The binder covers a largely hydrophobic surface of a YqcC family protein from Aliiglaciecola, where helices and neighbouring loops present aromatic rings, prolines and scattered charges. The binder is an antibody Fv. All structures and binding effects here are predictions from modelled interfaces, not measurements.

Target, possibly one domain of the protein: MTISRTEILNRLSNLEVVMRREKLWAAQAPSQDALKSELPFAFDTLSIEQWLQFVFIPKMTELINRGLALPNSMVILPAVQNSLREEDYPLVYKAINEIDLLFNAGNPKS

Starting Fv: VH: EVQLVESGGGLVQPGGSLRLSCAASGFTFFYKYESWVRQAPGKGLEWVSLISGSSRTNYADSVKGRFIISRDNSKNTLYLQMNSLRAEDTAVYYCARYEEFSLEPVWGQGTTVTVSS VL: DIQLTQSPSFLSASVGDRVTITCRASQGISPLLAWYQQKPGKAPKLLIYGISYLQSGVPSRFSGSGSGTEFKLTISSLQPEDFATYYCQQLSKSPTLTFGQGTRLEIK

This is the structural model for those sequences.
């Protein structure tokens, strides 16, 4: 099953929209050193909302726009759940879950 | 689905060397952590070594100076060069990996290393 | 480095019992905590990743919970196939993988 690059871009755009709506979109970028973290999700230097805004969305957009290989799996929702409560950020939760599911549908889990 | 397959295990004498490989299918160009984990007969799981997406390496004290982890991105393959092998290195060796955008680790099936005379 | 200590190290229980295994970290850890099941002569099988997410194909009687330094694996109604050794595992900042010492769950 092939994942639509256009659909991924639409979902990334929606993630930005809902992050702005739920007041998670920052005006200022983190330091360059923070962006160079070697840990998954930059757990040592970035909040999950900073990682989404300054690492995830830009990198995914670049991969799609340049026609490069896409990730084999997408499991971001647990990292969001660790930091952000669903009752406070329901639209971001929904957007992240839909992105995770889109990639998991291309790589079925039973 | 990403699959990891280890190979290169076998019987080797103490003091000998062996190189393990872990081939990944369906790889990407993303940074990832890749690791070797072993289990001696009747024992628990023991971390051995890790290589990060930027090729930083780290080792358990029990293997430091004897084992070398490396990666060849053009072949999507992780390696463990094991030198100066000892009987206590006898174990099943697994490779494991975290991809950049996933909290779900992926494991291989393991390859057996036996160090004996 | 982070130490993971499981309790109990050994547990005897009957089919149908509710079983809880605790994993304590020596300091606060990332959400990269996983639980594994291993049967004799078999490779470890991933049960839970990200503290509470069930791996595909794992029965819903398994659940994970916790935060900070204390994490739990719960089996709500023990089945015959659940008798095994269980491990918690965490990816630390160093980076290193850290495993608990294991909990052996046996039939009573």
């Amino acid at each position: 099953m092939t994942i639509s690059r256009t659909e991924i871009l639409n979902r990334l755009s929606n993630l930005e929209v809902v992050m702005r709506r739920e007041k998670l979109w920052a005006a200022q970028a983190p330091s360059q050193d923070a962006l160079k973290s070697e840990l998954p999700f930059a757990f040592d230097t970035l909040s999950i909302e900073q990682w989404l805004q300054f690492v995830f969305i830009p990198k995914m957009t670049e991969l799609i726009n340049r026609g490069l290989a896409l990730p084999n799996s997408m499991v971001i929702l647990p990292a969001v759940q660790n930091s952000l409560r669903e009752e406070d950020y329901p639209l971001v939760y929904k957007a992240i879950n839909e992105i995770d599911l889109l990639f998991n549908a291309g790589n079925p889990k039973s | 689905e990403v699959q990891l397959v280890e190979s290169g295990g076998g019987l080797v004498q103490p003091g000998g060397s062996l190189r393990l490989s872990c081939a990944a299918s369906g790889f990407t160009f993303f940074y990832k952590y890749e690791s070797w984990v072993r289990q001696a007969p009747g024992k628990g799981l023991e971390w051995v070594s890790l290589i990060s997406g930027s090729s930083r390496t780290n080792y358990a004290d029990s293997v430091k100076g004897r084992f070398i982890i490396s990666r060849d991105n053009s072949k999507n393959t992780l390696y463990l060069q094991m030198n100066s092998l000892r009987a206590e290195d006898t174990a099943v060796y697994y490779c494991a990996r975290y991809e950049e955008f996933s909290l779900e680790p992926v494991w291989g099936q393991g390859t057996t290393v036996t160090v004996s005379s | 480095d982070i130490q993971l200590t499981q309790s109990p190290s050994f547990l005897s229980a009957s089919v149908g019992d509710r079983v809880t295994i605790t994993c304590r970290a020596s300091q606060g850890i990332s959400p990269l905590l996983a639980w594994y099941q291993q049967k004799p002569g078999k490779a470890p099988k991933l049960l839970i990743y990200g503290i509470s997410y069930l791996q595909s194909g794992v029965p819903s009687r398994f659940s994970g919970s916790g935060s900070g330094t204390e994490f739990k694996l719960t089996i709500s109604s023990l089945q015959p196939e659940d008798f095994a050794t269980y491990y918690c595992q965490q990816l630390s900042k160093s980076p290193t993988l850290t495993f608990g010492q294991g909990t052996r769950l046996e039939i009573k």

Numbering is sequential along each chain rather than by an antibody scheme. H: and L: mark the binder's heavy and light chains, and unprefixed residues belong to the target. Each candidate is compared with the parent sequence, the best design up to that point.

## Candidate 1

Let's talk about H:L103V, in CDR-H3. It is predicted to help binding. Leucine lies against Phe41, Phe43, Pro78 and Ala79. Valine keeps Phe41, Pro78 and the backbone hydrogen bond to Val75, and adds nonpolar contact with Val75, while L:Lys93 reaches Phe43. The shorter, branched side chain may seat the loop more comfortably. The edit is carried forward.

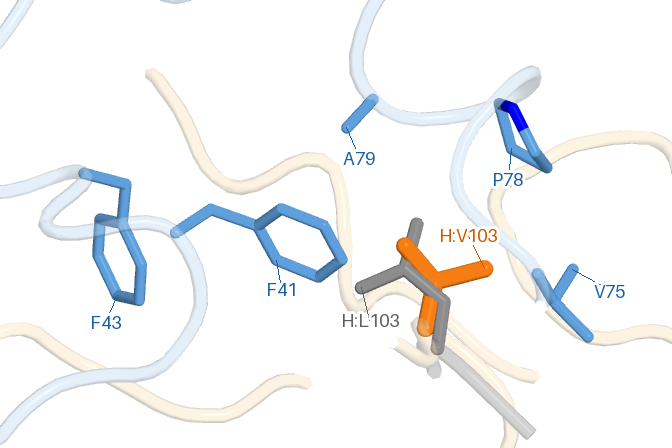
H:L103V beside Phe41, Phe43, Val75, Pro78 and Ala79, with the old side chain gray, the new one orange and target residues blue. Here and below, any dashes link polar atoms that lie close in one sampled model; the discussion ignores those that don't recur across predictions.

## Candidate 2

Here's the takeaway for L:I51M: predicted binding holds steady. Both side chains only graze Asn82 from CDR-L2, so the extra flexibility probably has little to act on. The parent sequence stays.

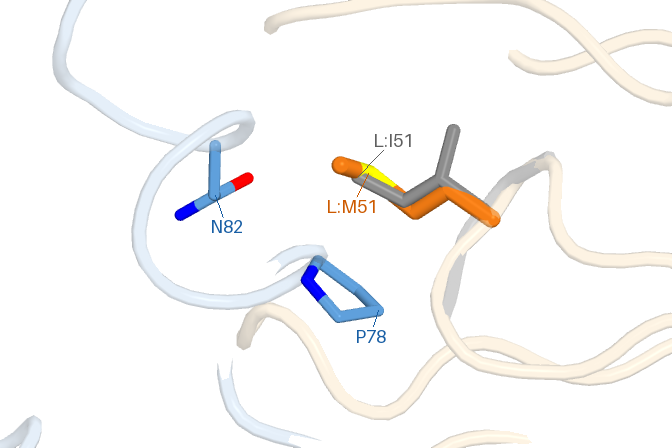
L:I51M with Pro78 and Asn82.

## Candidate 3

Next is H:S54K, expected to bind about as strongly as the parent sequence. This CDR-H2 serine hydrogen-bonds to Glu38. Lysine instead lies along Glu38 and bonds to the Lys36 backbone, apparently an even trade. It is not kept.

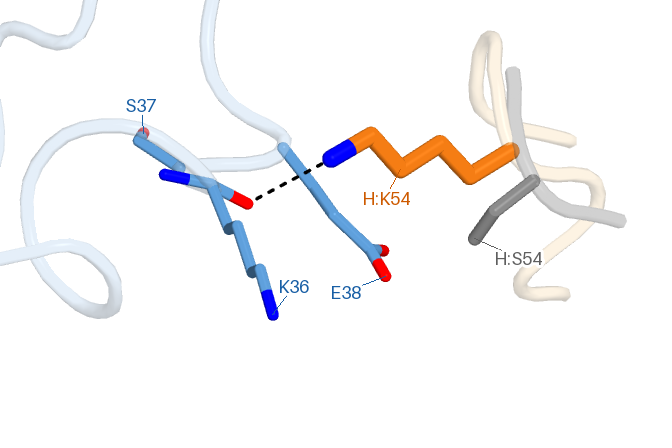
H:S54K with Lys36, Ser37 and Glu38.

## Candidate 4

Consider H:R56K with H:F101Y. The pair is predicted to hurt binding and is dropped. In CDR-H2, lysine loses arginine's salt bridge to Glu38. In CDR-H3, tyrosine stays in the pocket of Trp51, Phe56, Pro71 and Met74 but loses Lys59 and Met60, and the H:Glu100 salt bridge to Lys59 disappears. A hydroxyl may suit this nonpolar pocket poorly, though either edit could be responsible.

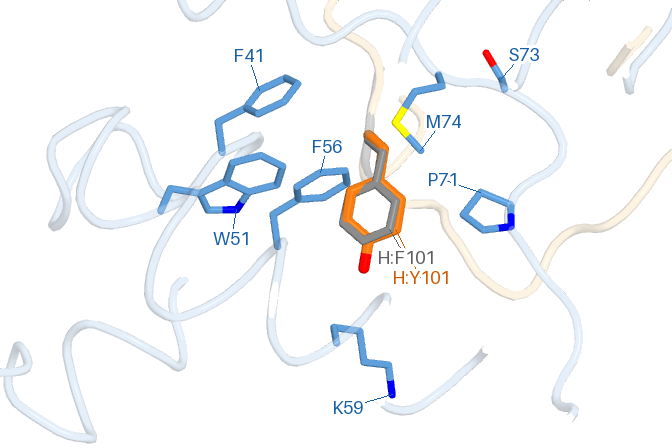
H:F101Y among Phe41, Trp51, Phe56, Lys59, Pro71, Ser73 and Met74.

## Candidate 5

The takeaway for H:F30G with H:E104D is that predicted binding deteriorates. Glycine removes the CDR-H1 ring covering Lys59, Leu63 and Pro71, and the H:Glu100 salt bridge is lost, although H:Thr28 gains hydrogen bonds to Leu70 and Asn72. Either acid at H:104 only brushes Val75, making the missing ring the likelier cause. Neither edit is kept.

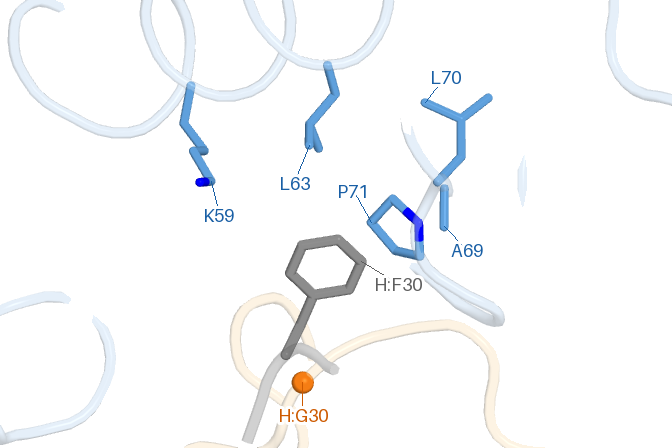
H:F30G with Lys59, Leu63, Ala69, Leu70 and Pro71.

## Candidate 6

With H:G26R and L:P31V, modelled binding is about as strong as in the parent sequence, which stays. Arginine in CDR-H1 just reaches Asn72. Valine in CDR-L1 keeps proline's contacts with Ala79 and Asn82 and trades Phe43 for Pro78. The H:Glu100 salt bridge drops out here too, so its loss does not always bring a net penalty.

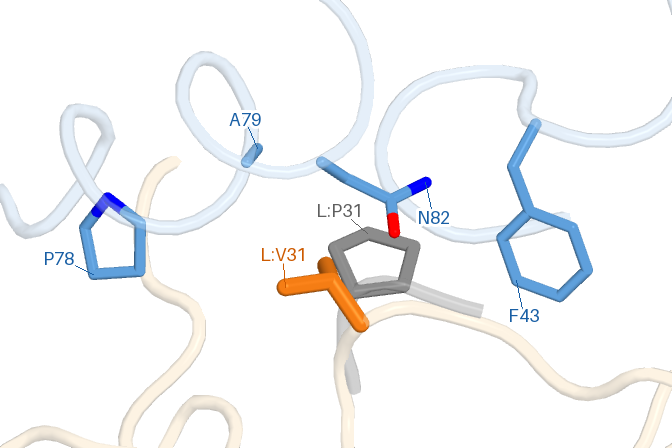
L:P31V with Phe43, Pro78, Ala79 and Asn82.

## Candidate 7

Let's look at H:S102Q with L:I51Y. Together they are predicted to weaken binding, and both are dropped. Glutamine in CDR-H3 exchanges serine's contact with Val75 for hydrogen bonds to Ser73, while tyrosine settles against Asn82. H:Arg56 loses contact with Glu38, and H:Glu100 its salt bridge. The larger side chains may shift the fit, offsetting their new contacts.

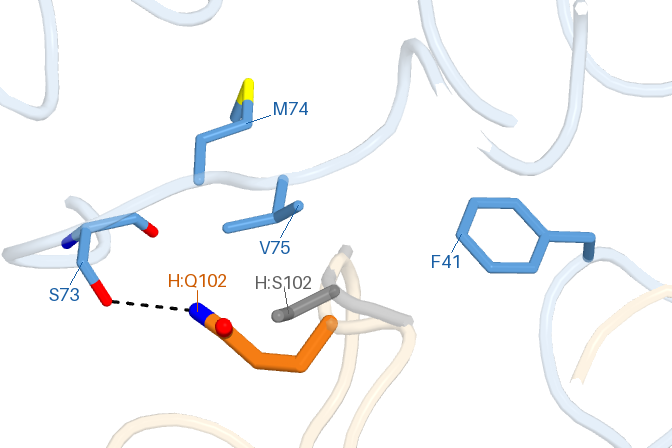
H:S102Q with Phe41, Ser73, Met74 and Val75.

## Candidate 8

Here's the takeaway for L:P31D with L:Y53S: computed binding is about unchanged. Aspartate gives up proline's contacts with Phe43, Ala79 and Asn82. Serine in CDR-L2 still meets Pro78, as tyrosine does, and adds hydrogen bonds to the backbone of Pro78 and Asn82. Gains may balance losses along this edge. The parent sequence stays.

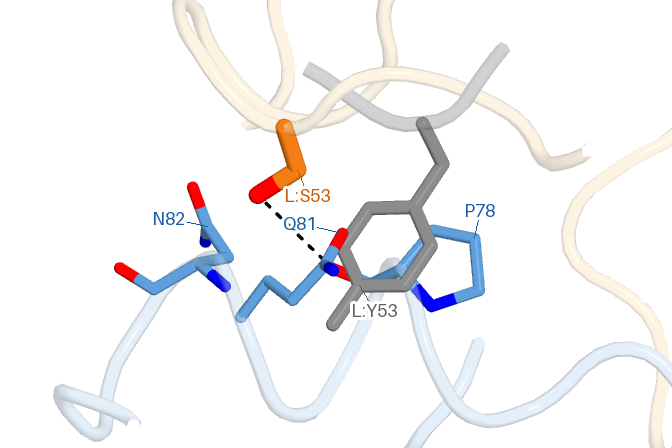
L:Y53S with Pro78, Gln81 and Asn82, the old binder laid onto the new pose.

## Candidate 9

For H:F101L with L:P31N, predicted binding is far weaker than in the parent sequence. The original residues occupy the Trp51 pocket and the patch beside Phe43, but the variant has no reliable modelled placement. Contacts therefore cannot explain the drop or assign it to either edit. Both are discarded.

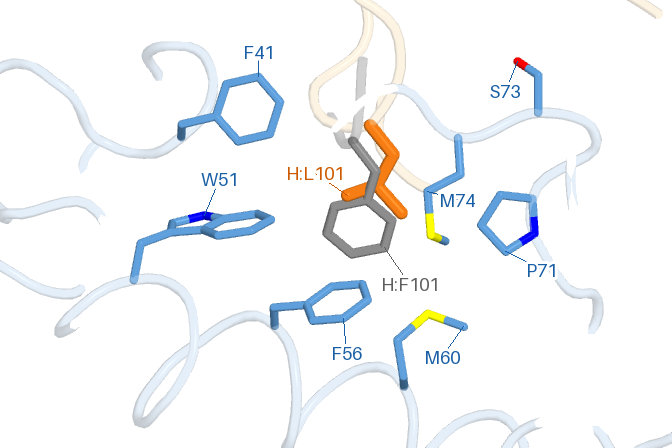
H:F101L with Phe41, Trp51, Phe56, Met60, Pro71, Ser73 and Met74.

## Candidate 10

Now take H:T28S with H:Y31K, both in CDR-H1. They are predicted to help binding. Neither original residue holds a lasting target contact, nor does the serine, and the lysine only skims Ser37. The contacts do not explain the gain. Both edits join the parent sequence.

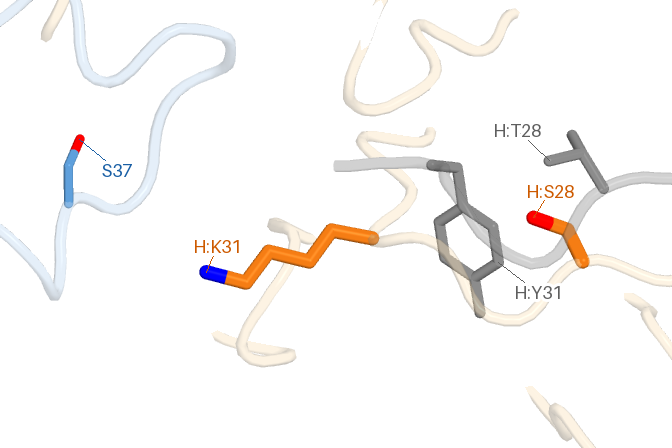
H:T28S and H:Y31K with Ser37.

## Candidate 11

The takeaway for L:Y49R with L:G50S is that predicted binding deteriorates sharply. The framework tyrosine rests against Val75, whereas arginine meets Pro78 instead. Serine in CDR-L2 also presses against Pro78, which glycine hardly reaches. Added charge or crowding beside these nonpolar residues could be the cost. The pair is dropped.

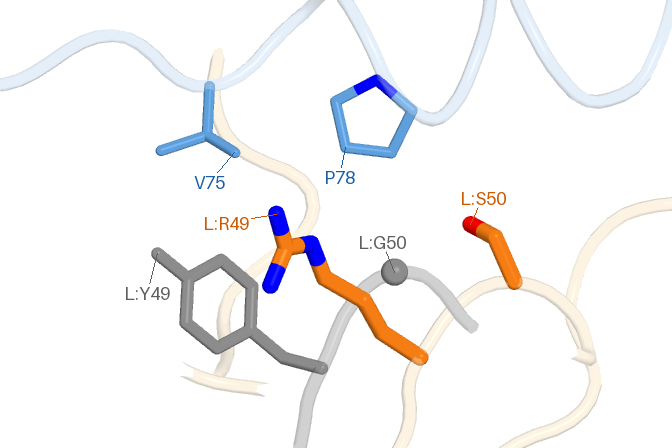
L:Y49R and L:G50S with Val75 and Pro78.

## Candidate 12

H:E100L, in CDR-H3, is expected to bind far less strongly than the parent sequence. Glutamate forms a salt bridge with Lys59, while leucine finds no stable partner. H:Phe30 also loses Lys59, and L:Leu32 loses Phe43. Since candidate 6 tolerates losing the bridge, the acid may also help shape the loop. Glutamate stays.

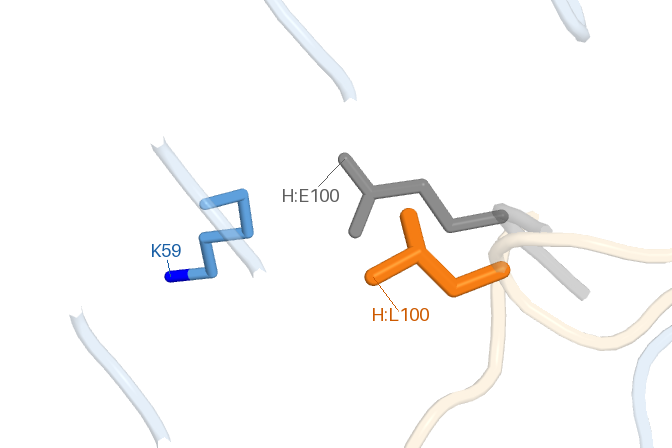
H:E100L with Lys59.

## Candidate 13

Let's talk about L:Y53Q. It leaves predicted binding about the same. Glutamine takes over tyrosine's contact with Pro78, though L:Tyr49 slips off Val75. As candidate 8 suggests, this position seems not to need a ring. The edit is not kept.

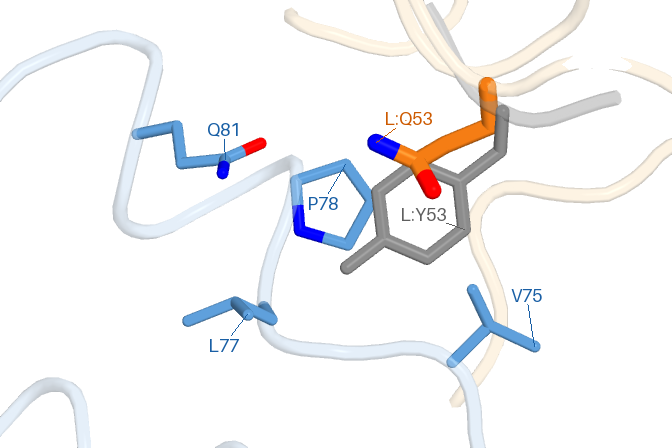
L:Y53Q with Val75, Leu77, Pro78 and Gln81.

## Candidate 14

Here's the takeaway for H:V103P: modelled binding deteriorates. Proline preserves the contacts with Phe41, Val75 and Pro78, but it has no amide hydrogen to donate, and the backbone bond to Val75 disappears. That loss is the likely cause, and valine stays.

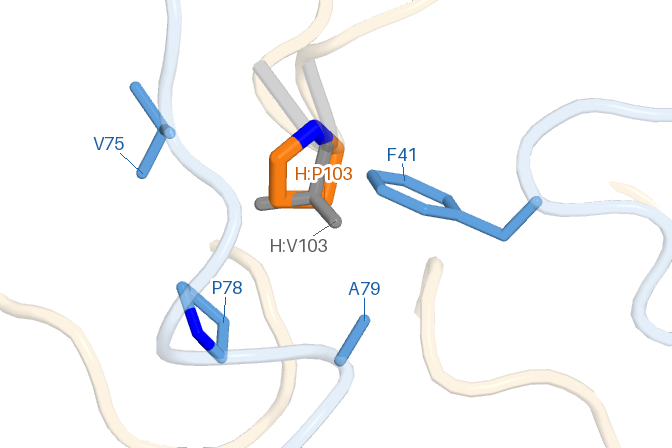
H:V103P with Phe41, Val75, Pro78 and Ala79.

## Candidate 15

With H:V103D and H:E104Y, predicted binding is far weaker than in the parent sequence. Aspartate sits against Phe41 and Pro78 and loses valine's hold on Val75, including the backbone bond. Tyrosine makes fuller contact with Val75 than glutamate does. A charge in nonpolar surroundings is a plausible cause, though the edits are not separated. Both are dropped.

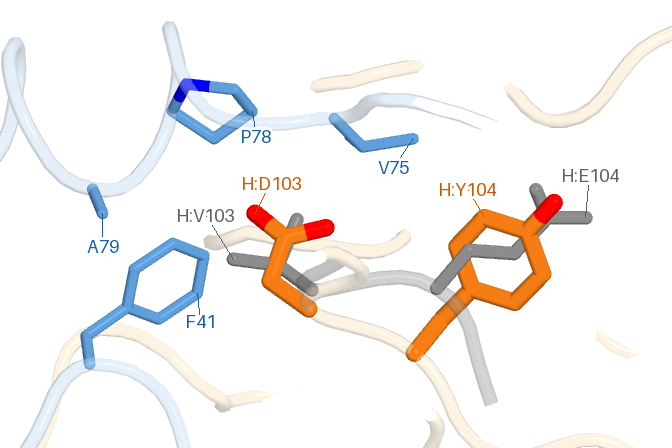
H:V103D and H:E104Y with Phe41, Val75, Pro78 and Ala79.

## Candidate 16

Consider H:F101V with H:V103M. The pair makes little difference to predicted binding. Valine loses Lys59 and Met60 but keeps Trp51, Phe56, Pro71 and Met74, while methionine extends to Phe43 and Ala79. Both retain their backbone bonds to Val75, and H:Phe29 gains contacts with Lys59, Leu63 and Leu68. These gains may compensate for the missing ring. The parent sequence stays.

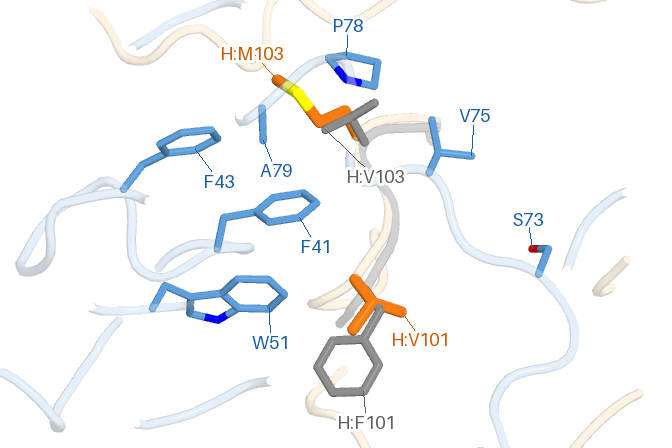
H:F101V and H:V103M with Phe41, Phe43, Trp51, Ser73, Val75, Pro78 and Ala79.

## Candidate 17

The takeaway for H:S52N with H:E100T is a steep fall in predicted binding. Asparagine in CDR-H2 preserves serine's hydrogen bond to Glu38. Threonine loses the Lys59 salt bridge and only grazes Phe41, and L:Leu32 again leaves Phe43. The resemblance to candidate 12 points toward the missing glutamate. Neither edit is kept.

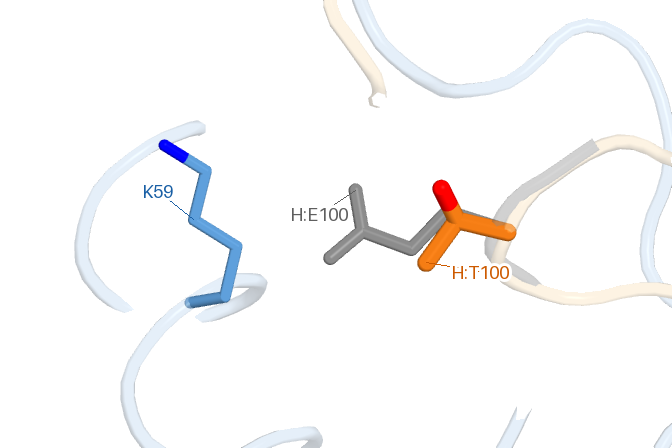
H:E100T with Lys59.

## Candidate 18

The variant with H:E104R and L:S92W is expected to bind more strongly than the parent sequence. Arginine stays peripheral, brushing Ser73 as well as Val75. In CDR-L3, tryptophan lies against Phe43, which serine scarcely reaches, and L:Lys93 gives up that contact. L:Tyr53 regains a hydrogen bond to Gln81. Aromatic packing is a plausible source of the gain, but the charge reversal may contribute. Both edits are carried forward.

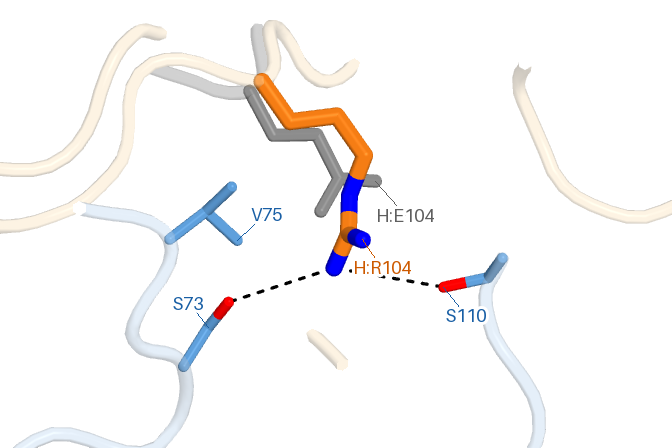
H:E104R with Ser73, Val75 and Ser110.

## The resulting design

Candidate 18 is the best overall, carrying H:T28S, H:Y31K, H:L103V, H:E104R and L:S92W. Its modelled interface is confident, and it is predicted to bind far better than the starting Fv.

Final Fv: VH: EVQLVESGGGLVQPGGSLRLSCAASGFSFFKKYESWVRQAPGKGLEWVSLISGSSRTNYADSVKGRFIISRDNSKNTLYLQMNSLRAEDTAVYYCARYEEFSVRPVWGQGTTVTVSS VL: DIQLTQSPSFLSASVGDRVTITCRASQGISPLLAWYQQKPGKAPKLLIYGISYLQSGVPSRFSGSGSGTEFKLTISSLQPEDFATYYCQQLWKSPTLTFGQGTRLEIK

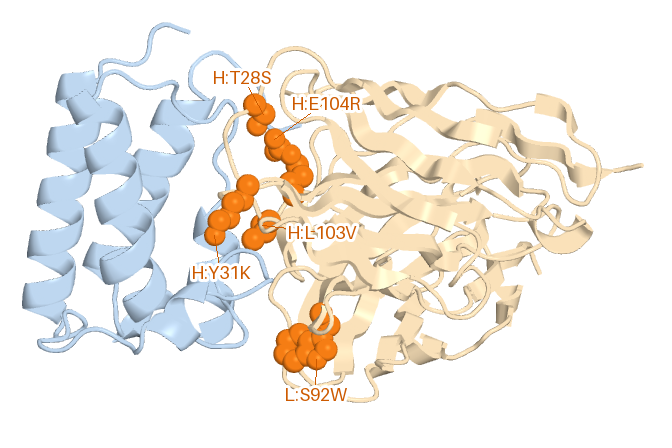
The whole final complex, with the target pale blue, the binder pale orange and side chains that differ from the start as orange spheres.

## What this target wants

The predictions favor a nonpolar CDR-H3 tip whose backbone hydrogen-bonds to Val75 from H:101 and H:103. Phenylalanine at H:101 fills the pocket around Trp51, Phe56 and Met74. Valine is tolerated there alongside H:V103M, while tyrosine and leucine appear only in poorer pairs. At H:103, valine is preferred to leucine, and proline and probably aspartate should be avoided.

Around this core, the predictions favor glutamate at H:100 facing Lys59, whose replacements both come with large losses. Paired edits support, less firmly, keeping H:Phe30 over Leu63 and Pro71, a small residue at H:102, and L:Tyr49 with L:Gly50 beside Val75 and Pro78. They also support tryptophan at L:92 against Phe43, together with H:Arg104, and the unexplained pairing of H:Ser28 with H:Lys31.

Polar side chains at H:52, H:54 and H:56 serve Glu38. H:54 and L:53 accept other polar residues with little predicted change, so they offer more freedom than the positions facing Val75 and Lys59.